# Mutations in a minibinder against a cytochrome c domain-containing protein

The target was a cytochrome c domain-containing protein from Azonexaceae, or possibly one domain of it.

Target sequence: MAEIDKRFLAALALLITSSSHAAEPIPAASVVRFNTVCANCHEGECSGRLSFHTGAKEARGHMQRYLGSITDSEALNLFGLLRHTKEECAHYPLASPLRIDHQLGTSELAAWRNSREGGYFIPLGALGKGEYLLRLDFSAAGNGKMKLTDDRFEPLFEENLCTQQNALEFRFKAEGGPHFLTIKAPVVVDRLLLKAAPQP

Starting binder: MSFDEASIKYRLRAELFRIAARIAARGEKSAEREIRFEGHLFRVSLYEDENGVISVSARSVDNPDLVVPFLYR

Folding the sequences together gives this model.
Amino acid sequence: MAEIDKRFLAALALLITSSSHAAEPIPAASVVRFNTVCANCHEGECSGRLSFHTGAKEARGHMQRYLGSITDSEALNLFGLLRHTKEECAHYPLASPLRIDHQLGTSELAAWRNSREGGYFIPLGALGKGEYLLRLDFSAAGNGKMKLTDDRFEPLFEENLCTQQNALEFRFKAEGGPHFLTIKAPVVVDRLLLKAAPQP
Amino acid sequence: MSFDEASIKYRLRAELFRIAARIAARGEKSAEREIRFEGHLFRVSLYEDENGVISVSARSVDNPDLVVPFLYR
Repeated sequence: MAEIDKRFLAALALLITSSSHAAEPIPAASVVRFNTVCANCHEGECSGRLSFHTGAKEARGHMQRYLGSITDSEALNLFGLLRHTKEECAHYPLASPLRIDHQLGTSELAAWRNSREGGYFIPLGALGKGEYLLRLDFSAAGNGKMKLTDDRFEPLFEENLCTQQNALEFRFKAEGGPHFLTIKAPVVVDRLLLKAAPQP
Repeated sequence: MSFDEASIKYRLRAELFRIAARIAARGEKSAEREIRFEGHLFRVSLYEDENGVISVSARSVDNPDLVVPFLYR
């Protein structure tokens, strides 16, 4: 009892202190940027117990080669997202404004678009177990890739996007939990709609 | 086998390696998933044997000749 309590209190104090000095929520824009650019190499890289012996400062040069000039704050955000991926083996939490049978238009989707490098990373929210239909309408189509995962990086679909497609619809089975849609293509999405699929 | 078929097997295998690595990192002994990949529906099974080797198999539902087996670890 007492030994465990002392170890727990010491660990808790260290976590609280660290949180006080660096514990700002990571902005959604940084999460979108991480998952549309950094995840090209680091997606679901769940190394688990790897300790970082280098900090965000040492990794800055690496980040700038892929992103160009970045602020210290952004470098810390992106490094923190990589750490989160490795330590939690899960996507960083994002709230979703999407509801079943509701749609997101261009203005709502802009929050999930990487305006500099292109692409989207869209939180679909927690989905109950079941089948769903995902519909996308594009105002500008383009070649690339689209991927749907749960919050543990496990893919439900990965599909190619082509310039001839102005609208797409995908049926998928969800097993529960938060889901995320990643679009790596020079597209502009006008509408995203998520519906529960009729049972067969 | 067409060149398109060989290419999809290579790209799916890369995804399966990442899935297996996550399964191993989580300490899970098995997983079964359906994954729609580049227009094909795959059933994916992963199973860790007593020697720590993970057997991985992905089979297309619609094309039984499209199979991606390998061993992880």

All structures and binding outcomes here were predicted by computer rather than measured.

## I35V

I35V left the binder's predicted hold on the target far looser than that of the starting design. Ile35, in the binder's first strand, had rested against target Pro155, and the mutant could not be placed reliably. Valine is one carbon shorter and may have left this nonpolar contact underfilled.

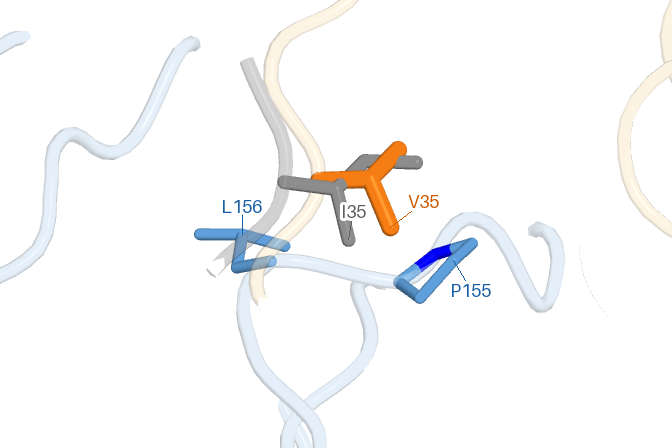
I35V overlaid on the earlier pose, with the old side chain in gray, the new in orange and target Pro155 and Leu156 in blue. Throughout, dashed lines are the polar contacts of just the one model drawn; only those that persist from model to model count as bonds in the text.

## E32D

Relative to the running best, E32D made the predicted interaction stronger. Neither glutamate nor the shorter aspartate at this first-strand position touched the target consistently, so the contacts did not explain the gain. Asp32 was carried forward.

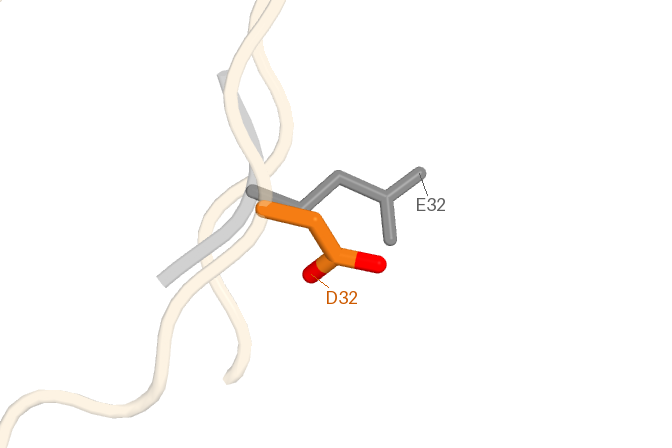
E32D, with no target residue near enough to draw.

## I35V with Asp32 present

With I35V on the new background, predicted binding suffered greatly. Binder Ile35 had still lain against target Pro155, and shortening it again left no dependable arrangement of the complex. Asp32 evidently did not compensate.

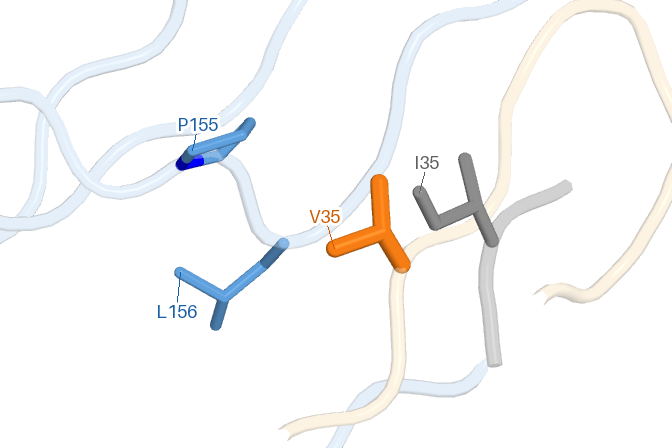
I35V beside target Pro155 and Leu156.

## I19M

For the I19M mutant, the modelled interface bound better. Both residues, in the binder's first helix, met target Pro155. Methionine is longer and more flexible than isoleucine and may have fitted the proline ring more closely. Met19 joined the running best.

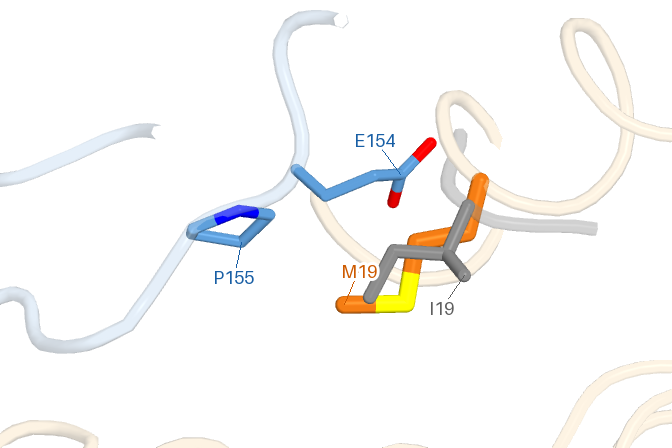
I19M beside target Glu154 and Pro155.

## E15Y and R22Q

Carrying E15Y and R22Q, the binder formed a predicted interaction far weaker than that of the running best. In the first helix, Glu15 had paired with target Lys147 and touched Pro155, though it lay near the like-charged Glu158. Binder Arg22 had contacted target Cys46, Cys89 and Phe153 and formed a salt bridge with Glu154.

Neither neutral replacement could preserve a salt bridge, and the binding mode became uncertain. Either mutation, or both, could have been responsible.

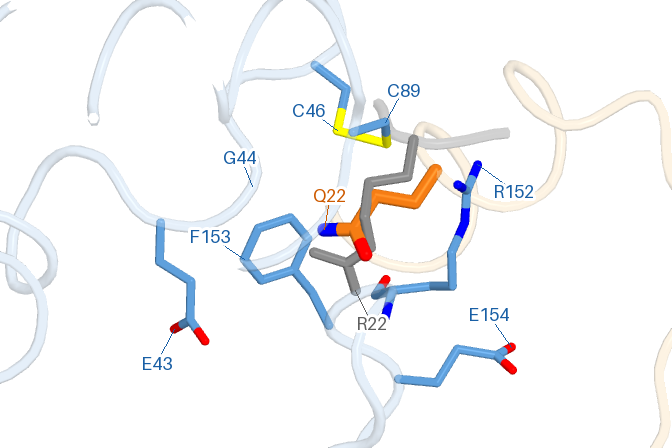
R22Q among target residues including Cys46, Cys89, Phe153 and Glu154.

## F37I

F37I rendered the binder far less potent in predicted binding than the running best. Phe37, in its first strand, had leaned on target Glu158, and the mutant found no convincing position. A flat aromatic ring may have covered the glutamate's aliphatic stem better than a branched side chain could.

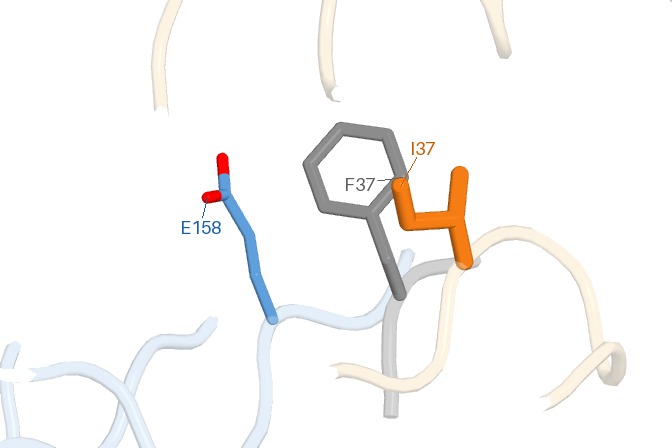
F37I overlaid on the earlier pose, beside target Glu158.

## A6K

A6K left the predicted hold on the target about as it was. This position, early in the binder's first helix, made no lasting target contact with either residue, so the added charge apparently found no partner. Ala6 was retained.

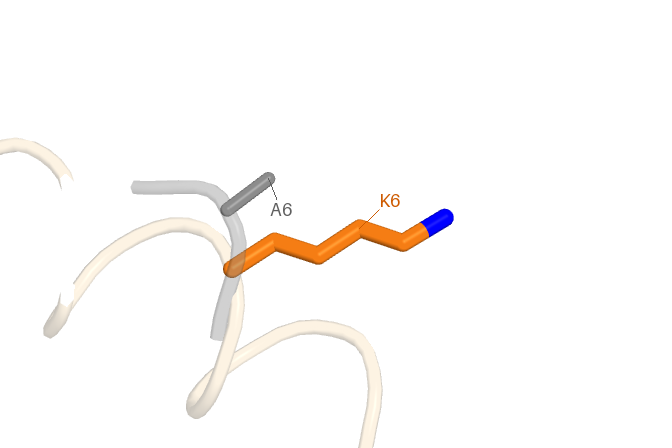
A6K, with no target residue within drawing range.

## A25D and R33V

Together, A25D and R33V made the predicted interaction much weaker than that of the running best. The binder's helical Ala25 had sat against target Cys46, while its first-strand Arg33 had formed a salt bridge with target Glu154. No reliable complex emerged. Placing a charge at a small nonpolar contact and removing an ion pair were both plausible causes, and this mutant could not separate them.

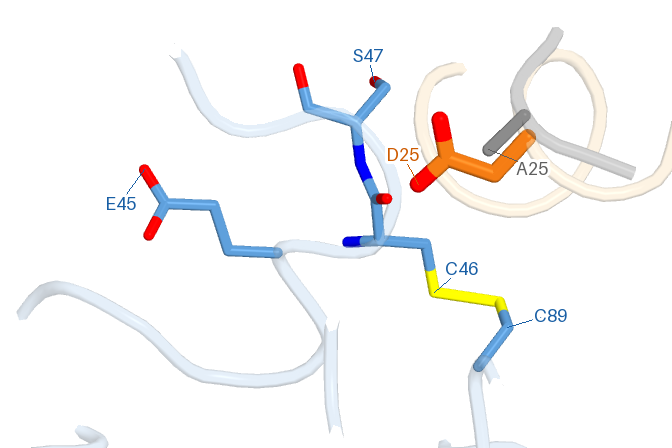
A25D overlaid on the earlier pose, near target Glu45, Cys46, Ser47 and Cys89.

## R26Y

With R26Y, predicted binding suffered severely. Arg26, in the binder's first helix, had lain against target Cys89 and Arg152, hydrogen-bonded to their backbones and paired with Glu154, despite the like charge of Arg152. The mutant's placement was unresolved. Tyrosine offers bulk but lacks arginine's charge and array of hydrogen-bond donors, which probably mattered here.

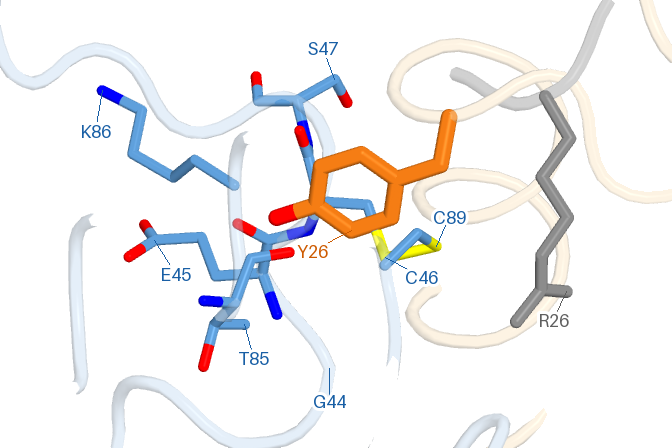
R26Y overlaid on the earlier pose, near target residues including Cys46, Lys86 and Cys89.

## I35V with Asp32 and Met19 present

For this I35V mutant, the modelled interface bound much like the running best. Binder Val35 kept the contact with target Pro155, while binder Arg33 exchanged its salt bridge to target Glu154 for a hydrogen bond to the Pro155 backbone.

The background differed from that of the preceding I35V mutant only by Met19. Since it touched the same proline, methionine may have supplied the packing that valine lacked. The mutation was not kept at this stage.

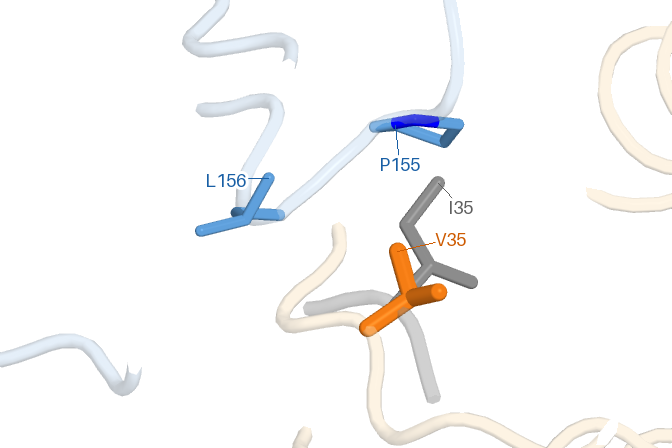
I35V next to target Pro155 and Leu156.

## F37L

Carrying F37L, the binder formed a much weaker predicted interaction than the running best. Like isoleucine, leucine gave no trustworthy complex when it replaced the ring that had met target Glu158. Hydrophobicity alone therefore seemed insufficient, pointing to the size or flatness of binder Phe37.

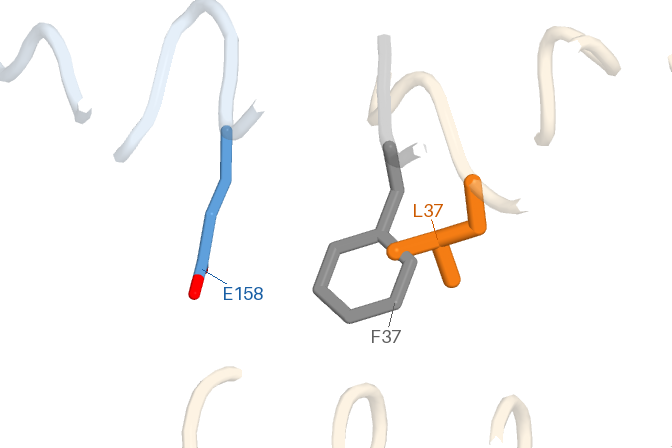
F37L overlaid on the earlier pose, beside target Glu158.

## A31L and I35V

A31L with I35V rendered the binder more potent in predicted binding than the running best. In the first strand, Leu31 reached target Glu154, which alanine had not steadily touched, and Val35 stayed against Pro155. Binder Arg33 gave up its side-chain interactions with target Glu154 for a salt bridge to Asp150 and hydrogen bonds to the backbones of Glu154 and Pro155. Binder Arg18 no longer lay near the like-charged target Lys147.

Because I35V alone had been neutral on this background, the gain probably depended on Leu31. Both mutations were carried forward.

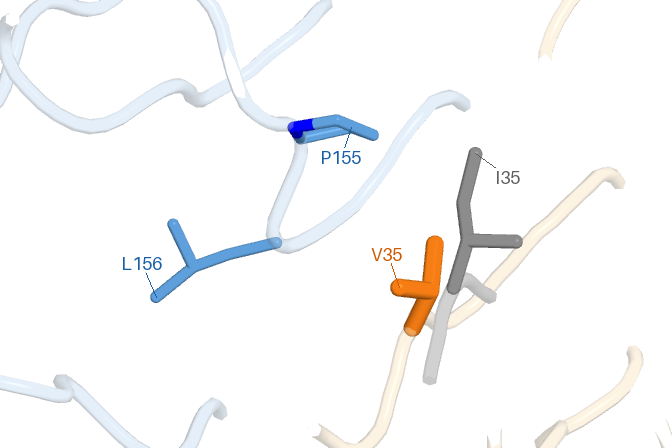
I35V in the double mutant, beside target Pro155 and Leu156.

## M19I

M19I left the predicted hold far looser than that of the running best. Binder Met19 had contacted target Pro155, and restoring the original isoleucine made the docking uncertain. Every mutant combining Ile19 with Val35 had now fared this way, suggesting that the proline needed the longer side chain from at least one of these binder positions.

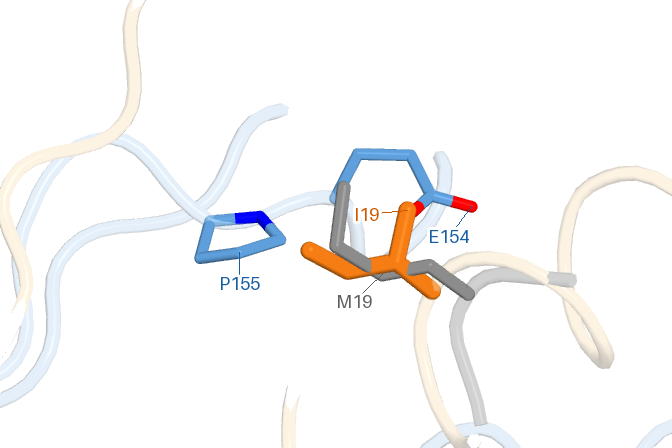
M19I overlaid on the earlier pose, beside target Glu154 and Pro155.

## R26K

Relative to the running best, R26K made the predicted interaction far weaker. Binder Lys26 still touched target Cys89 and remained near the positive Arg152, but lost arginine's packing and backbone hydrogen bond with Arg152 and its salt bridge to Glu154. Binder Leu31 also lost target Glu154, and binder Arg33 lost its hydrogen bonds to the target backbone. A new salt bridge from binder Arg36 to target Glu159 did not make up the difference.

Taken with R26Y, this suggested that the site needed the reach and geometry of a guanidinium group, beyond bulk or charge alone.

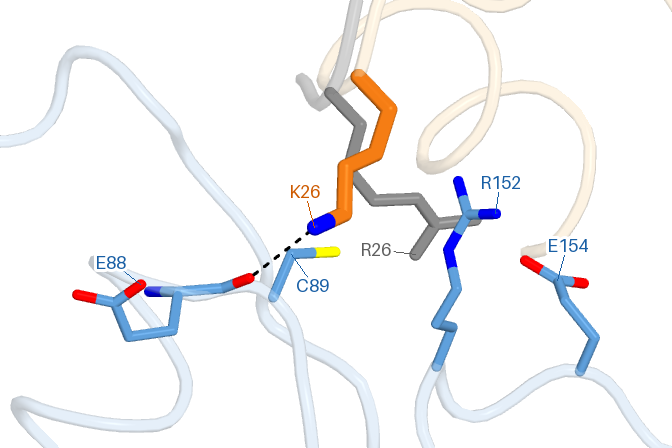
R26K near target Glu88, Cys89, Arg152 and Glu154.

## I54V

With I54V, predicted binding was essentially unaffected. Neither residue, in the binder's third strand, engaged the target steadily, and the smaller side chain appeared to be tolerated. Ile54 stayed.

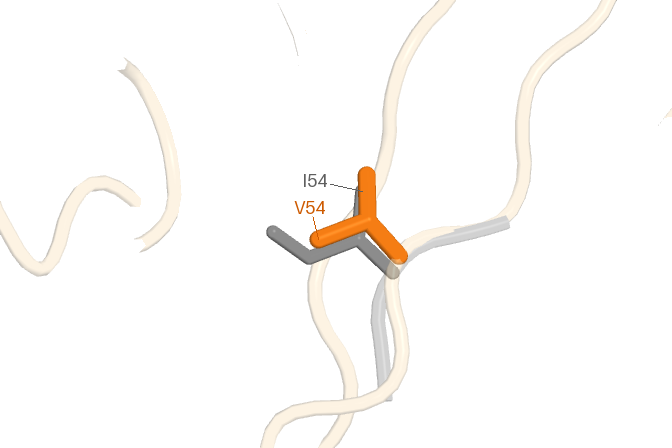
I54V, with no target residue close enough to show.

## R22K and L31N

For the mutant with R22K and L31N, the modelled interface bound far worse. Binder Arg22 had contacted target Gly44, Cys46 and Cys89, hydrogen-bonded to the Phe153 backbone and paired with Glu154, which binder Leu31 also touched. No clear binding mode remained. Lysine kept the charge without the broad guanidinium group, and asparagine made a nonpolar side chain polar, but their effects could not be told apart.

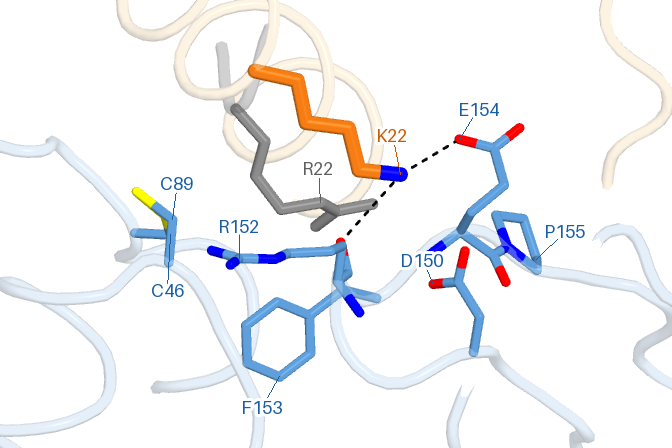
R22K among target residues including Cys46, Cys89, Phe153 and Glu154.

## R33L and V35A

Carrying R33L and V35A, the binder formed a predicted interaction far weaker than that of the running best. Binder Arg33 had paired with target Asp150, hydrogen-bonded to the Glu154 and Pro155 backbones and touched Glu175, while binder Val35 had met Pro155. The mutant could not be positioned with confidence. Leucine's side chain cannot make those polar bonds and alanine offers little packing surface, so either mutation may have contributed.

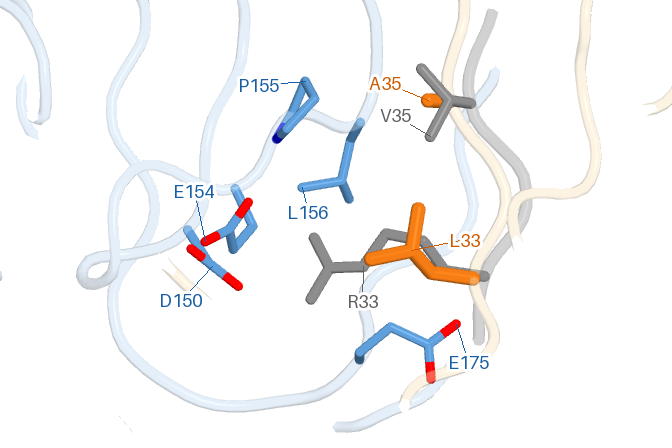
R33L and V35A overlaid on the earlier pose, near target Asp150, Glu154, Pro155, Leu156 and Glu175.

## V35I

V35I rendered the binder about as potent in predicted binding as the running best. Both side chains rested on target Pro155 and appeared interchangeable with binder Met19 present. This supported Leu31 as the source of the earlier double mutant's gain. Val35 was retained.

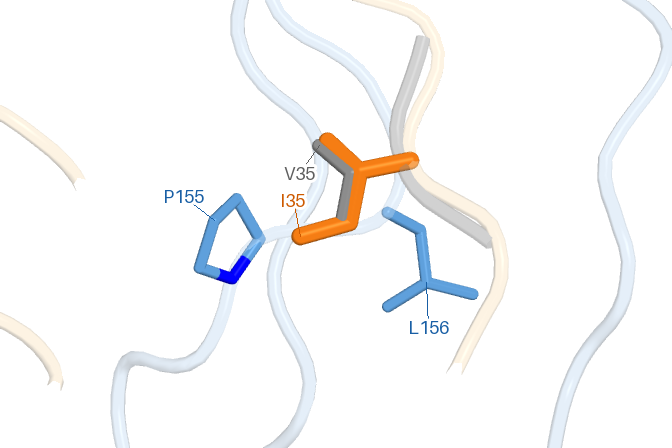
V35I beside target Pro155 and Leu156.

## What the target wanted from a binder

The best design carried I19M, A31L, E32D and I35V. It was predicted to bind far better than the starting design, with a confidently modelled interface.

Final binder: MSFDEASIKYRLRAELFRMAARIAARGEKSLDREVRFEGHLFRVSLYEDENGVISVSARSVDNPDLVVPFLYR

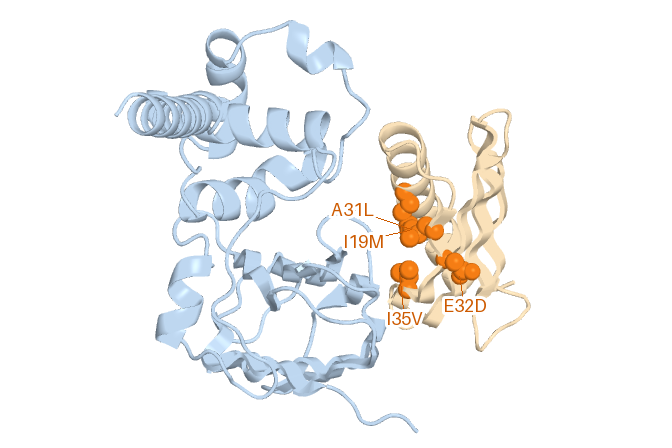
The final complex, with the target in pale blue, the binder in pale orange and the side chains changed from the start as orange spheres.

The predictions favored nonpolar cover for target Pro155, from methionine at binder position 19 and valine or isoleucine at 35. They also favored leucine at binder position 31 against target Glu154, and phenylalanine at 37 against Glu158. Aspartate was preferred at binder position 32, for no evident reason.

Around target Asp150, Arg152, Phe153 and Glu154, the favored design used binder Arg22, Arg26 and Arg33 to combine salt bridges with hydrogen bonds to the backbone. The evidence was firmest for Arg26, since the others were changed only in double mutants. The same caution applied to the small binder Ala25 against target Cys46 and the acidic binder Glu15 opposite target Lys147.

Other contacts went untested. Binder Arg36, Glu38 and Gly39 hydrogen-bonded through their backbone to the target strand running from Leu156 to Glu159, while binder Glu28 and Glu34 paired with target Arg152 and Lys173, respectively.

The predictions argued against combining Ile19 with Val35 in the binder, replacing its Phe37 with a branched aliphatic residue, or exchanging its Arg26 for tyrosine or even lysine.